Substitutions in a minibinder against a gp53-like protein

The target is a gp53-like domain-containing protein from Enterobacteriaceae.

Target sequence: MMPVSRYLCIFINVGLQYSISEPDTETVVYTLPGGYKLMAFNRLVNNSTAVGTGVTTHITFPQAFPSRLIAVFATKKNYVQAVVSCENQSLTGFDAVVTLITTIAGGITSTRAMFFAIGK

Starting binder sequence: SKKEELEEQFEEFLEEVNVKNEELLFLALVSFQMLMAMFEENPDNYEEMKENFEEMMEIFKELQQ

Co-folded model of the target and the binder:
């Protein structure tokens, strides 16, 4: 079975063009054939210490999508047990809602989350 | 490893759906690499990241249709 990295090498060898922008150490933007864009980036998001209470942080994409937001994925970066949902999505951003599954000690009121968005 | 399991699942997905559009296949490959990079940065999130990989594969089926 061919590894995923070998697929990418094949496409480069047949001349498919793409570009990568890394405006800072926590942001990567791919511009791909067909007008597609991929954006991966980290943000601090707010959370409450109360289980089941969602706390919202508005997230602006590194760049606006020109025409369509296809998907946004999120995962938290630290050990805090929480769900991160991506609500009110638009071409320019979305609302990250963090809802704790377990209590957290020490008055921690924010977490770092990683986001990945696909669009064109 | 968990990384290898995700890679194998994605490779099996690509073979099963047999994506014809080169632009969509390239999008899939780069998308998988980006999610894998996110997982590698915090591997304790395996179950959450597995759900993200599964959702990504479903989105691809929809885009191909």
């Amino acid at each position: 079975m061919m590894p995923v990295s070998r697929y990418l090498c094949i496409f480069i060898n047949v001349g498919l063009q793409y570009s990568i922008s890394e405006p800072d150490t926590e942001t990567v933007v791919y511009t791909l054939p067909g007008g597609y864009k991929l954006m991966a980036f980290n943000r601090l998001v707010n959370n409450s210490t109360a289980v089941g209470t969602g706390v919202t942080t508005h997230i602006t994409f590194p760049q606006a999508f020109p025409s369509r937001l296809i998907a946004v994925f999120a995962t938290k970066k630290n050990y805090v047990q929480a769900v991160v949902s991506c609500e009110n999505q638009s071409l320019t951003g979305f609302d990250a809602v963090v809802t704790l599954i377990t209590t957290i000690a020490g008055g921690i009121t924010s977490t770092r989350a990683m986001f990945f968005a696909i669009g064109k | 490893s968990k990384k290898e399991e995700l890679e194998e699942q994605f490779e099996e997905f690509l073979e099963e759906v047999n994506v014809k559009n080169e632009e969509l296949l390239f999008l899939a490959l780069v998308s998988f690499q980006m999610l894998m990079a996110m997982f590698e940065e915090n591997p304790d999130n395996y179950e959450e990241m597995k759900e993200n990989f599964e959702e990504m594969m479903e989105i691809f089926k929809e885009l191909q249709q």

Every structure and outcome here is a computed prediction, with nothing measured in the laboratory.

Round 1. Does changing binder phenylalanine 10 to valine, glutamate 11 to isoleucine, leucine 35 to valine and glutamate 55 to glycine improve predicted binding? The original residues touch target Val4, Met1/Met2, Phe116 and Phe73, respectively.

Prediction: No, it worsens it. Both valines keep their partners and Ile11 trades target Met2 for Tyr7, but Gly55 hardly reaches Phe73. Glycine may also loosen the binder's third helix. The starting design remains the parent sequence, meaning the best so far.

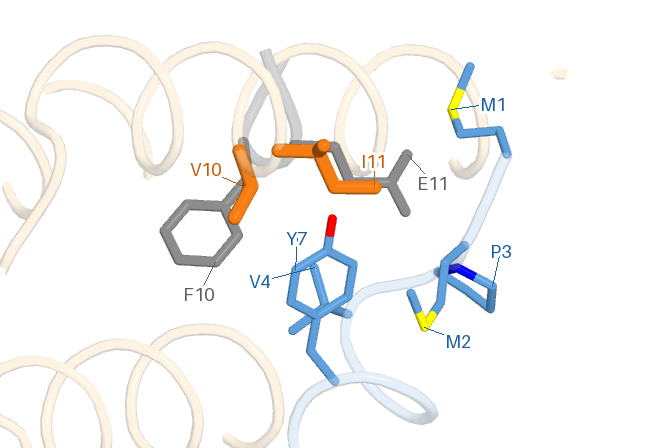
Binder glutamate 11 to isoleucine and phenylalanine 10 to valine near target Met1, Val4 and Tyr7, with old side chains gray, new ones orange and target residues blue. Only one of the repeated predictions is pictured each time, with dashes for its possible hydrogen bonds; the text follows the consensus of the predictions, so the two can differ.

Round 2. Is affinity predicted to rise or fall with glutamate 11 to glutamine, leucine 35 to valine, glutamate 48 to arginine and asparagine 52 to serine? Binder Glu48 hydrogen-bonds to target Thr75, while the others touch Met1/Met2, Phe116 and Phe73.

Prediction: It falls sharply. Binder Arg48 loses the hydrogen bond, Asn45 also loses its bond to target Thr75, and Val35 only grazes Phe116. A looser hold on these target strands is a plausible cause.

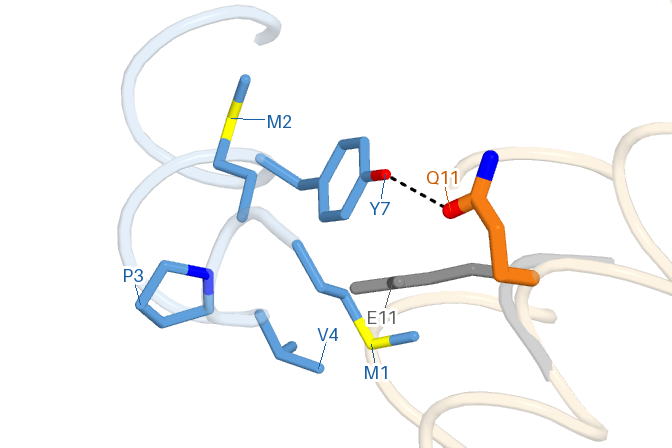
Binder glutamate 11 to glutamine near target Met1 and Met2.

Round 3. Will glutamate 11 to methionine, glutamate 23 to arginine, leucine 24 to arginine and leucine 25 to threonine strengthen modelled engagement? The old residues meet target Met1/Met2, Pro33/Gly34, Tyr36 and Phe11, respectively.

Prediction: No, it becomes much weaker. Binder Arg24 hydrogen-bonds to target Tyr36, but Met11 and Thr25 find no lasting partners. The polar gain probably cannot repay the lost packing.

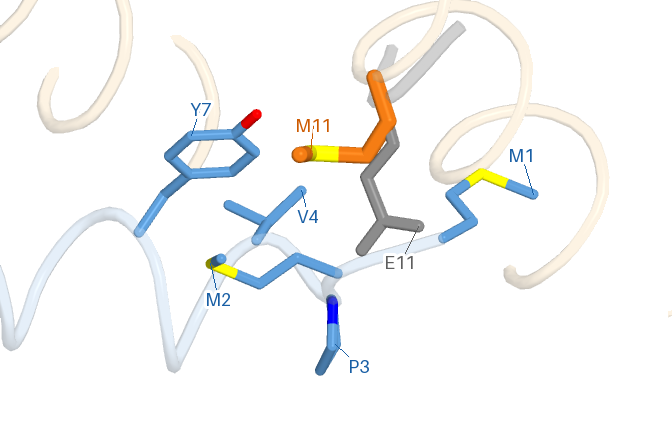
Binder glutamate 11 to methionine near target Met1, Met2 and Tyr7.

Round 4. Are methionine 34 to leucine, leucine 35 to valine, asparagine 52 to phenylalanine and methionine 56 to valine predicted to strengthen or weaken binding? Binder Met34 spans target Val28, Tyr30, Ala40 and Phe116. Leu35 also meets Phe116, while Asn52 touches Phe73 and Met56 grazes it.

Prediction: They weaken it greatly. Binder Leu34 gains target Leu38 but loses Val28 and Ala40, and all four new residues touch Phe116. Branched and bulky side chains may fit this strand surface less well than flexible ones.

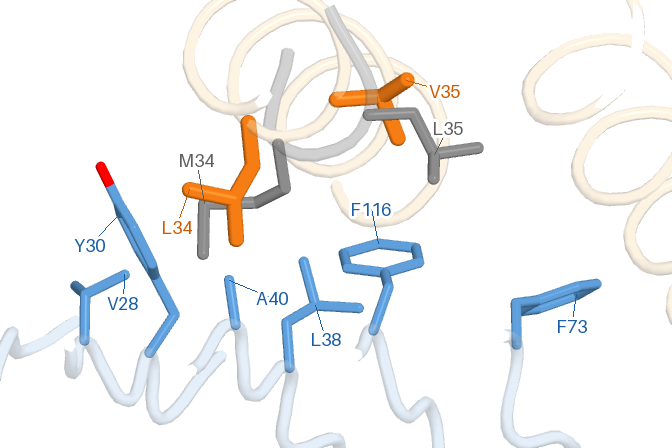
Binder methionine 34 to leucine and leucine 35 to valine near target Tyr30, Leu38 and Phe116.

Round 5. Do glutamate 7 to valine, phenylalanine 26 to tyrosine, leucine 35 to isoleucine and methionine 56 to leucine give a firmer predicted hold? Binder Phe26 nestles among target Leu8, Phe11, Leu16, Tyr18 and Pro33. Glu7 has no regular partner, Leu35 meets Phe116 and Met56 grazes Phe73.

Prediction: No, a looser one. Binder Tyr26 exchanges target Leu8 for Leu32, and Leu56 packs against Phe73 and Ile118. Tyrosine's hydroxyl may suit this largely nonpolar pocket poorly, though its effect is not isolated.

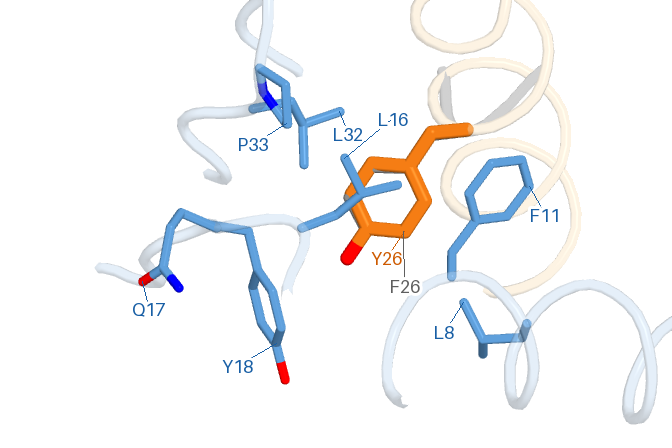
Binder phenylalanine 26 to tyrosine among target Phe11, Leu16, Tyr18 and Pro33.

Round 6. Do phenylalanine 26 to tyrosine, leucine 27 to histidine, glutamate 41 to aspartate and asparagine 45 to serine make a better predicted binder? Binder Phe26 occupies its pocket and Leu27 touches target Tyr36, Leu38 and Ile118. Glu41 forms a salt bridge with Lys77, and Asn45 hydrogen-bonds to Thr75 and the Lys76 backbone.

Prediction: No, a far worse one, with no reliable binding arrangement. Adding polarity at two hydrophobic sites while shortening two polar side chains could undermine both regions.

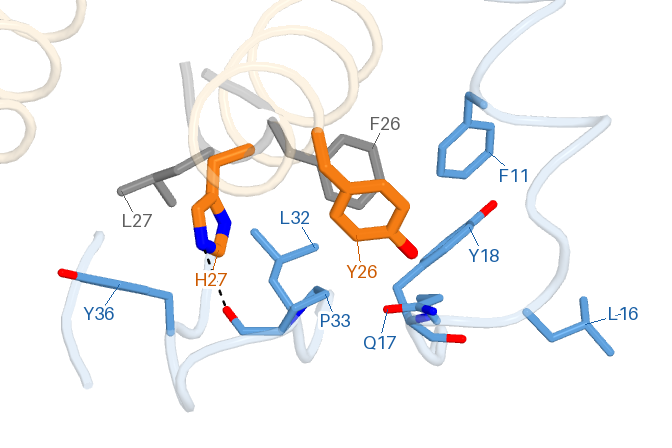
Binder phenylalanine 26 to tyrosine and leucine 27 to histidine near target Phe11, Pro33 and Tyr36.

Round 7. Does the binder gain or lose predicted affinity with glutamate 12 to proline, glutamate 23 to glutamine, leucine 29 to arginine and asparagine 42 to aspartate? Binder Leu29 lies against target Val4, Tyr7, Leu8 and Phe11, and the others touch Met1, Pro33/Gly34 and Lys77.

Prediction: It loses a great deal, and its placement becomes uncertain. Arginine brings charge to a hydrophobic patch and proline may break the binder's first helix, so either could contribute.

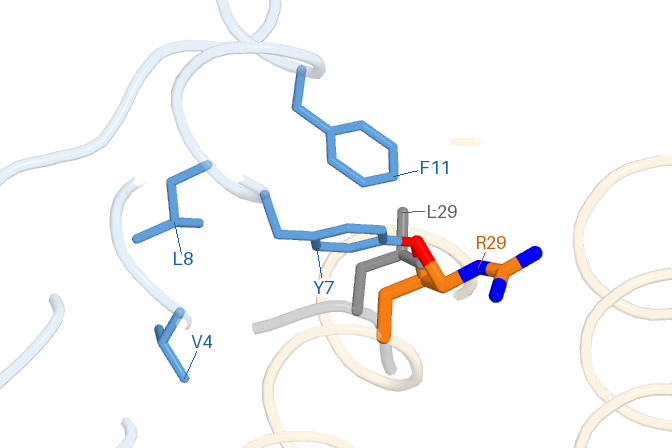
Binder leucine 29 to arginine near target Val4, Tyr7, Leu8 and Phe11.

Round 8. Will leucine 29 to tyrosine, glutamine 33 to glutamate, leucine 35 to methionine and glutamate 41 to tryptophan strengthen modelled engagement? Binder Leu29 and Gln33 share target Val4 and Leu8, Leu35 touches Phe116, and Glu41 pairs with Lys77 and touches Met114.

Prediction: Yes, it is stronger, and this becomes the parent sequence. Binder Trp41 spreads across target Thr75, Lys77, Arg112, Ala113 and Met114. Met35 adds Phe73, Glu33 forms a salt bridge with Arg6, and Tyr29 rests on Tyr7 and Phe11. Together these gains seem to outweigh losing the Lys77 salt bridge and contacts with target Met1 and Val4.

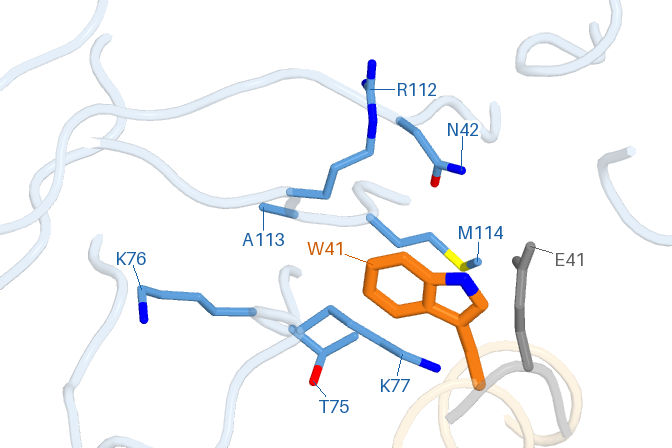
Binder glutamate 41 to tryptophan near target Thr75, Lys77, Arg112 and Met114.

Round 9. Is isoleucine 59 to valine predicted to strengthen or weaken binding? In the parent sequence, this third-helix residue only brushes target Ile70, Ala71 and Phe73.

Prediction: It strengthens binding and is carried forward. Binder Val59 still brushes target Ile70 and Ala71, while Asn45 loses a hydrogen bond to Thr75. The contacts do not explain the gain, though a smaller side chain might let the helix settle better.

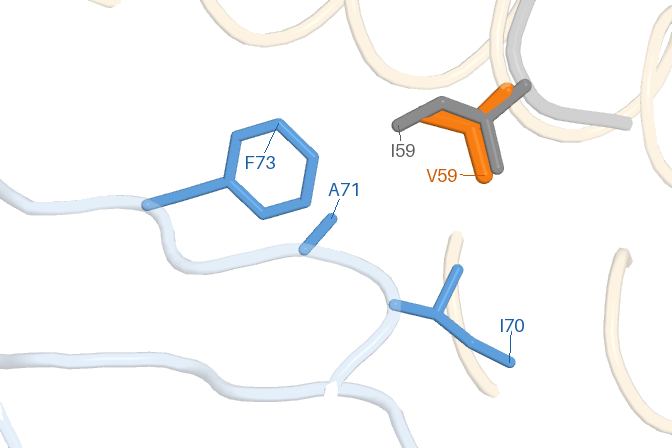
Binder isoleucine 59 to valine near target Ile70, Ala71 and Phe73.

Round 10. Do glutamate 7 to glutamine, glutamate 23 to arginine, serine 31 to aspartate and glutamate 48 to methionine give a firmer predicted hold? Binder Glu7 has no regular partner, Glu23 touches target Pro33, Ser31 meets Phe116 and Glu48 hydrogen-bonds to Thr75.

Prediction: No, a far looser one, without a dependable placement. Likely liabilities are a negative charge against target Phe116 and methionine's inability to replace glutamate's hydrogen bond.

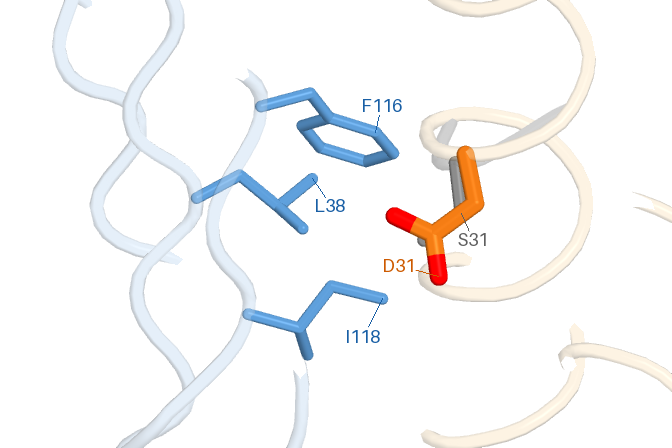
Binder serine 31 to aspartate, overlaid on the parent sequence's pose, near target Leu38, Phe116 and Ile118.

Round 11. Do phenylalanine 26 to tyrosine, valine 30 to alanine, alanine 37 to glutamate and asparagine 45 to glutamate make a better predicted binder? Binder Phe26 occupies its pocket, Val30 touches target Tyr30, Leu32 and Leu38, Ala37 lacks a partner and Asn45 bonds to the Lys76 backbone.

Prediction: No, a worse one. Binder Tyr26 keeps the pocket contacts and Glu45 gains a salt bridge with target Lys76. However, Ala30 loses Leu38 and Glu37 approaches target Glu22, so thinner packing and charge repulsion may dominate.

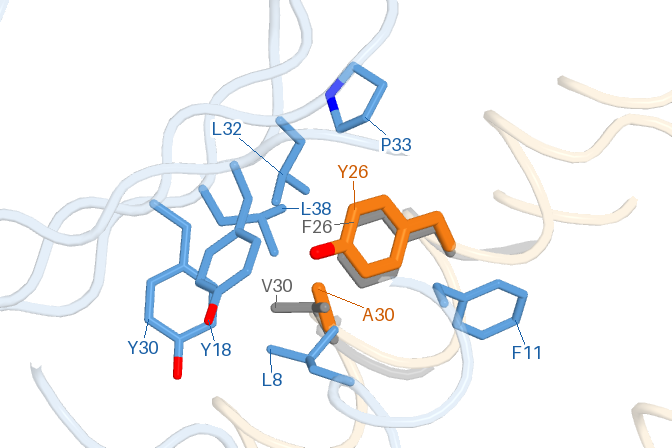
Binder phenylalanine 26 to tyrosine and valine 30 to alanine near target Phe11, Tyr30, Leu32 and Leu38.

Round 12. Does methionine 38 to glutamate raise or lower predicted affinity? Binder Met38, in the second helix, packs against target Phe73, Ala74, Thr75, Met114 and Phe116.

Prediction: It lowers affinity steeply. Glu38 only skims target Ala40 and Met114, the binder shifts, and its Trp41 loses Thr75, Lys77 and Arg112. This lone substitution suggests that the site needs hydrophobic packing, which also helps position Trp41.

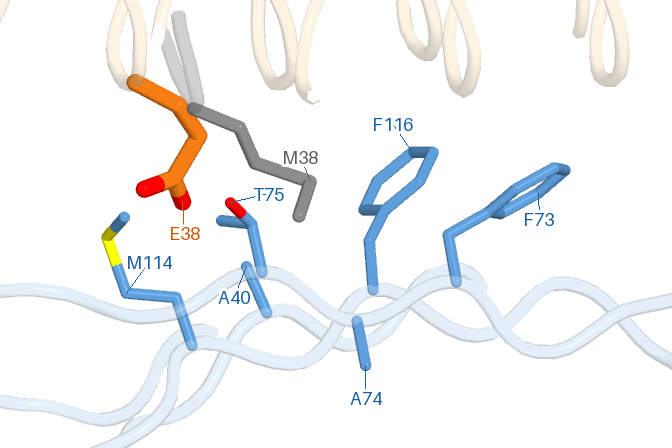
Binder methionine 38 to glutamate near target Phe73, Met114 and Phe116.

Round 13. Will glutamate 22 to tyrosine, leucine 25 to tyrosine, asparagine 42 to glycine and leucine 63 to aspartate strengthen modelled engagement? Binder Glu22 grazes target Phe11, Val14 and Leu16, Leu25 touches Phe11, Asn42 bonds to Thr75 and the Lys76 backbone, and Leu63 meets Ile70.

Prediction: No, it is much weaker, and no trustworthy arrangement emerges. Glycine has no side chain for hydrogen bonding and aspartate is a poor partner for isoleucine, but their separate costs are unknown.

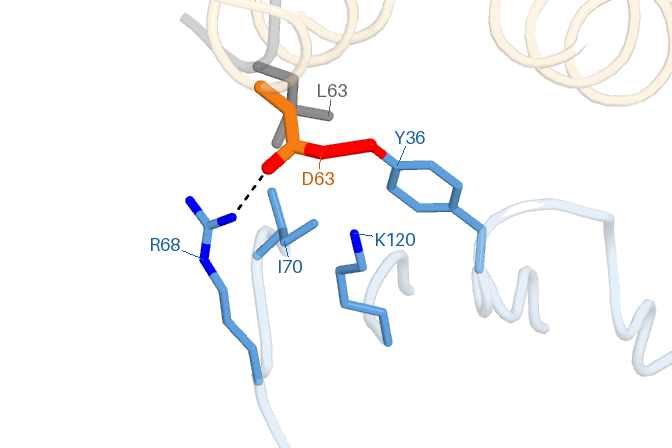
Binder leucine 63 to aspartate near target Tyr36, Arg68 and Ile70.

Round 14. Are leucine 25 to valine, tyrosine 29 to phenylalanine, glutamate 55 to valine and methionine 56 to phenylalanine predicted to strengthen or weaken binding? The first two residues touch target Phe11 and Tyr7, respectively, and the others share Phe73.

Prediction: They weaken it greatly. Binder Phe29 adds target Val4 and Phe11, and Phe56 adds Ile118, yet Met35, Met38 and Trp41 lose Phe73, Ala74 and Thr75, respectively. Extra bulk may be displacing the second helix from this strand.

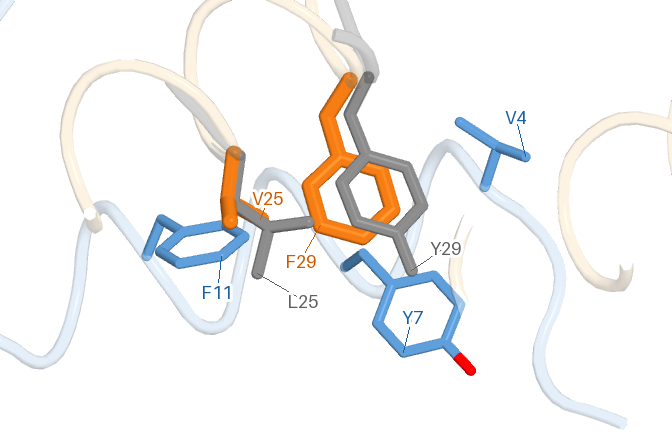
Binder tyrosine 29 to phenylalanine and leucine 25 to valine near target Val4, Tyr7 and Phe11.

Round 15. Do phenylalanine 26 to leucine, serine 31 to methionine, asparagine 52 to tryptophan and methionine 56 to valine give a firmer predicted hold? Binder Phe26 occupies its pocket, Ser31 meets target Phe116, and Asn52 and Met56 touch Phe73, with Asn52 also bonding to the Ala74 backbone.

Prediction: No, a much looser one. Binder Trp52 keeps that bond and touches more of the target, but Leu26 loses Leu8 and Met31 moves from Phe116 to Leu38. Neighboring contacts also rearrange, suggesting crowding at positions 31 and 52.

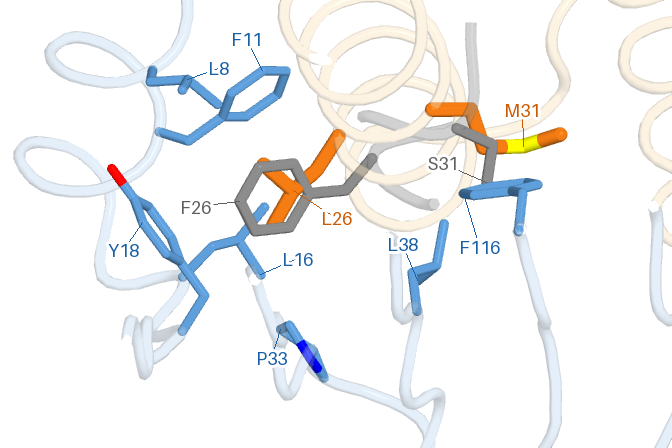
Binder phenylalanine 26 to leucine and serine 31 to methionine near target Leu8, Phe11, Leu38 and Phe116.

Round 16. Do valine 19 to isoleucine, phenylalanine 26 to methionine, tyrosine 29 to tryptophan and glutamate 62 to lysine make a better predicted binder? Binder Phe26 occupies its pocket and Tyr29 touches target Tyr7, while Val19 and Glu62 have no lasting target contacts.

Prediction: Yes, they do, giving a new parent sequence. Binder Trp29 covers both target Tyr7 and Phe11, Met26 keeps its pocket partners except Leu8, and the other two stay clear. A broad ring beside a flexible chain may fit well. Since Phe29 and Leu26 make similar contacts in poorer variants, contacts alone cannot explain the gain.

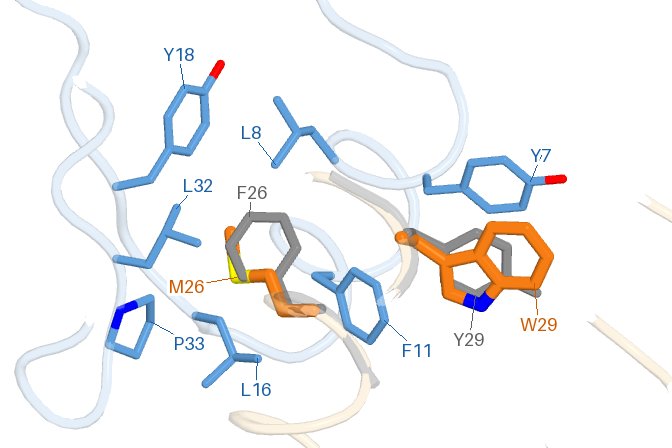
Binder phenylalanine 26 to methionine and tyrosine 29 to tryptophan near target Tyr7, Phe11, Leu16 and Tyr18.

Round 17. Does glutamate 22 to proline raise or lower predicted affinity? Binder Glu22, near the start of the second helix, lightly touches target Phe11, Val14 and Leu16.

Prediction: Neither; affinity is about the same, and the parent sequence stays. Binder Pro22 remains peripheral, although Trp41 loses a backbone hydrogen bond to target Lys77. Proline is often tolerated where a helix begins, which may apply here.

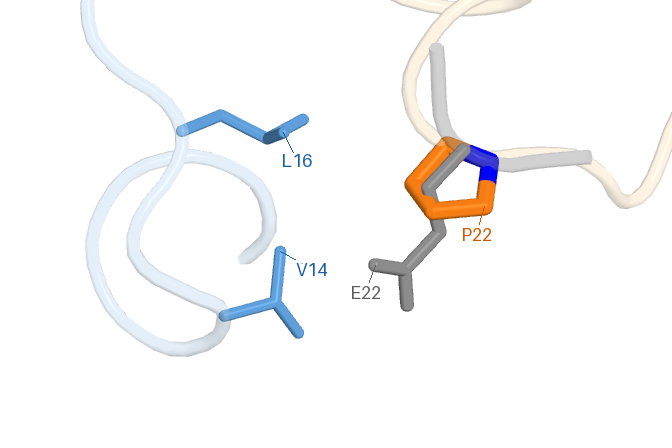
Binder glutamate 22 to proline near target Val14 and Leu16.

Round 18. Will glutamate 7 to aspartate, leucine 27 to methionine, asparagine 45 to glutamate and glutamate 48 to histidine strengthen modelled engagement? Binder Glu7 now pairs with target Arg6 and hydrogen-bonds to Tyr7. Leu27 touches Leu32, Tyr36, Leu38 and Ile118, while Asn45 and Glu48 bond to the Lys76 backbone and Thr75.

Prediction: No, it is far weaker. Binder Met27 keeps its partners, Glu45 pairs with target Lys76 and His48 bonds to the Ala74 backbone. But the shorter Asp7 loses its contacts, and Met38 leaves Phe73, Ala74 and Thr75, losses that probably outweigh the new bonds.

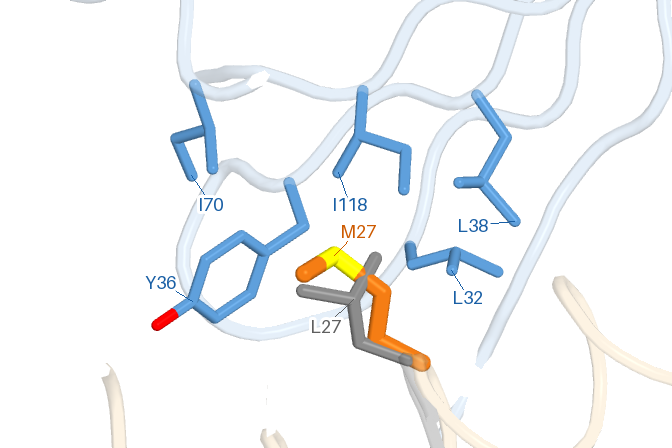
Binder leucine 27 to methionine near target Leu32, Tyr36, Leu38 and Ile118.

The best design overall comes from round 16 and retains substitutions from rounds 8 and 9. Its interface is confidently modelled, and it is predicted to bind far better than the starting design.

Final binder sequence: SKKEELEEQFEEFLEEVNIKNEELLMLAWVSFEMMMAMFEWNPDNYEEMKENFEEMMEVFKKLQQ

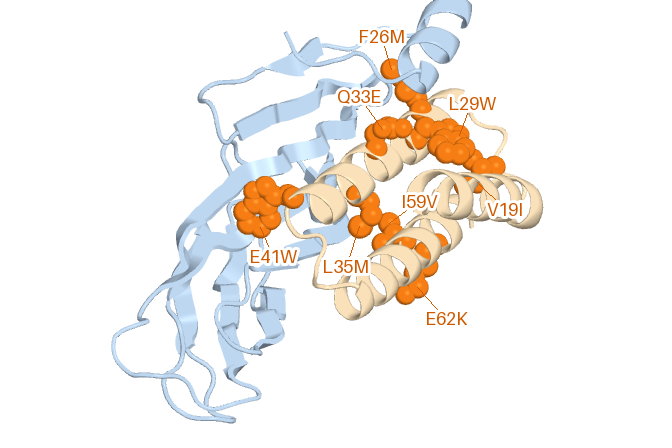
The final complex, with the target pale blue, the binder pale orange and side chains that differ from the start as orange spheres.

The predictions favor a hydrophobic second helix. Binder Met26 and Trp29 cover the region around target Phe11, Leu27 and Val30 meet Leu32 and Leu38, and Met34, Met35 and Met38 gather around Phe116. The evidence for a nonpolar side chain is clearest at 38. A small residue at 31 and a broad tryptophan at 41 also appear suitable, though neither is tested alone.

Around this core, the predictions favor binder Asn42, Asn45, Glu48 and Asn52 for hydrogen bonds along target Ala74 to Lys76, Glu7 to reach Arg6, and the smaller valine at 59. They argue against charge at binder 38 and, less certainly, at 29, 31 and 63. Tyrosine at 26, valine or isoleucine at 35, and large rings at 52 or 56 appear only in poorer variants, so new contacts seem worth having only when the central packing survives.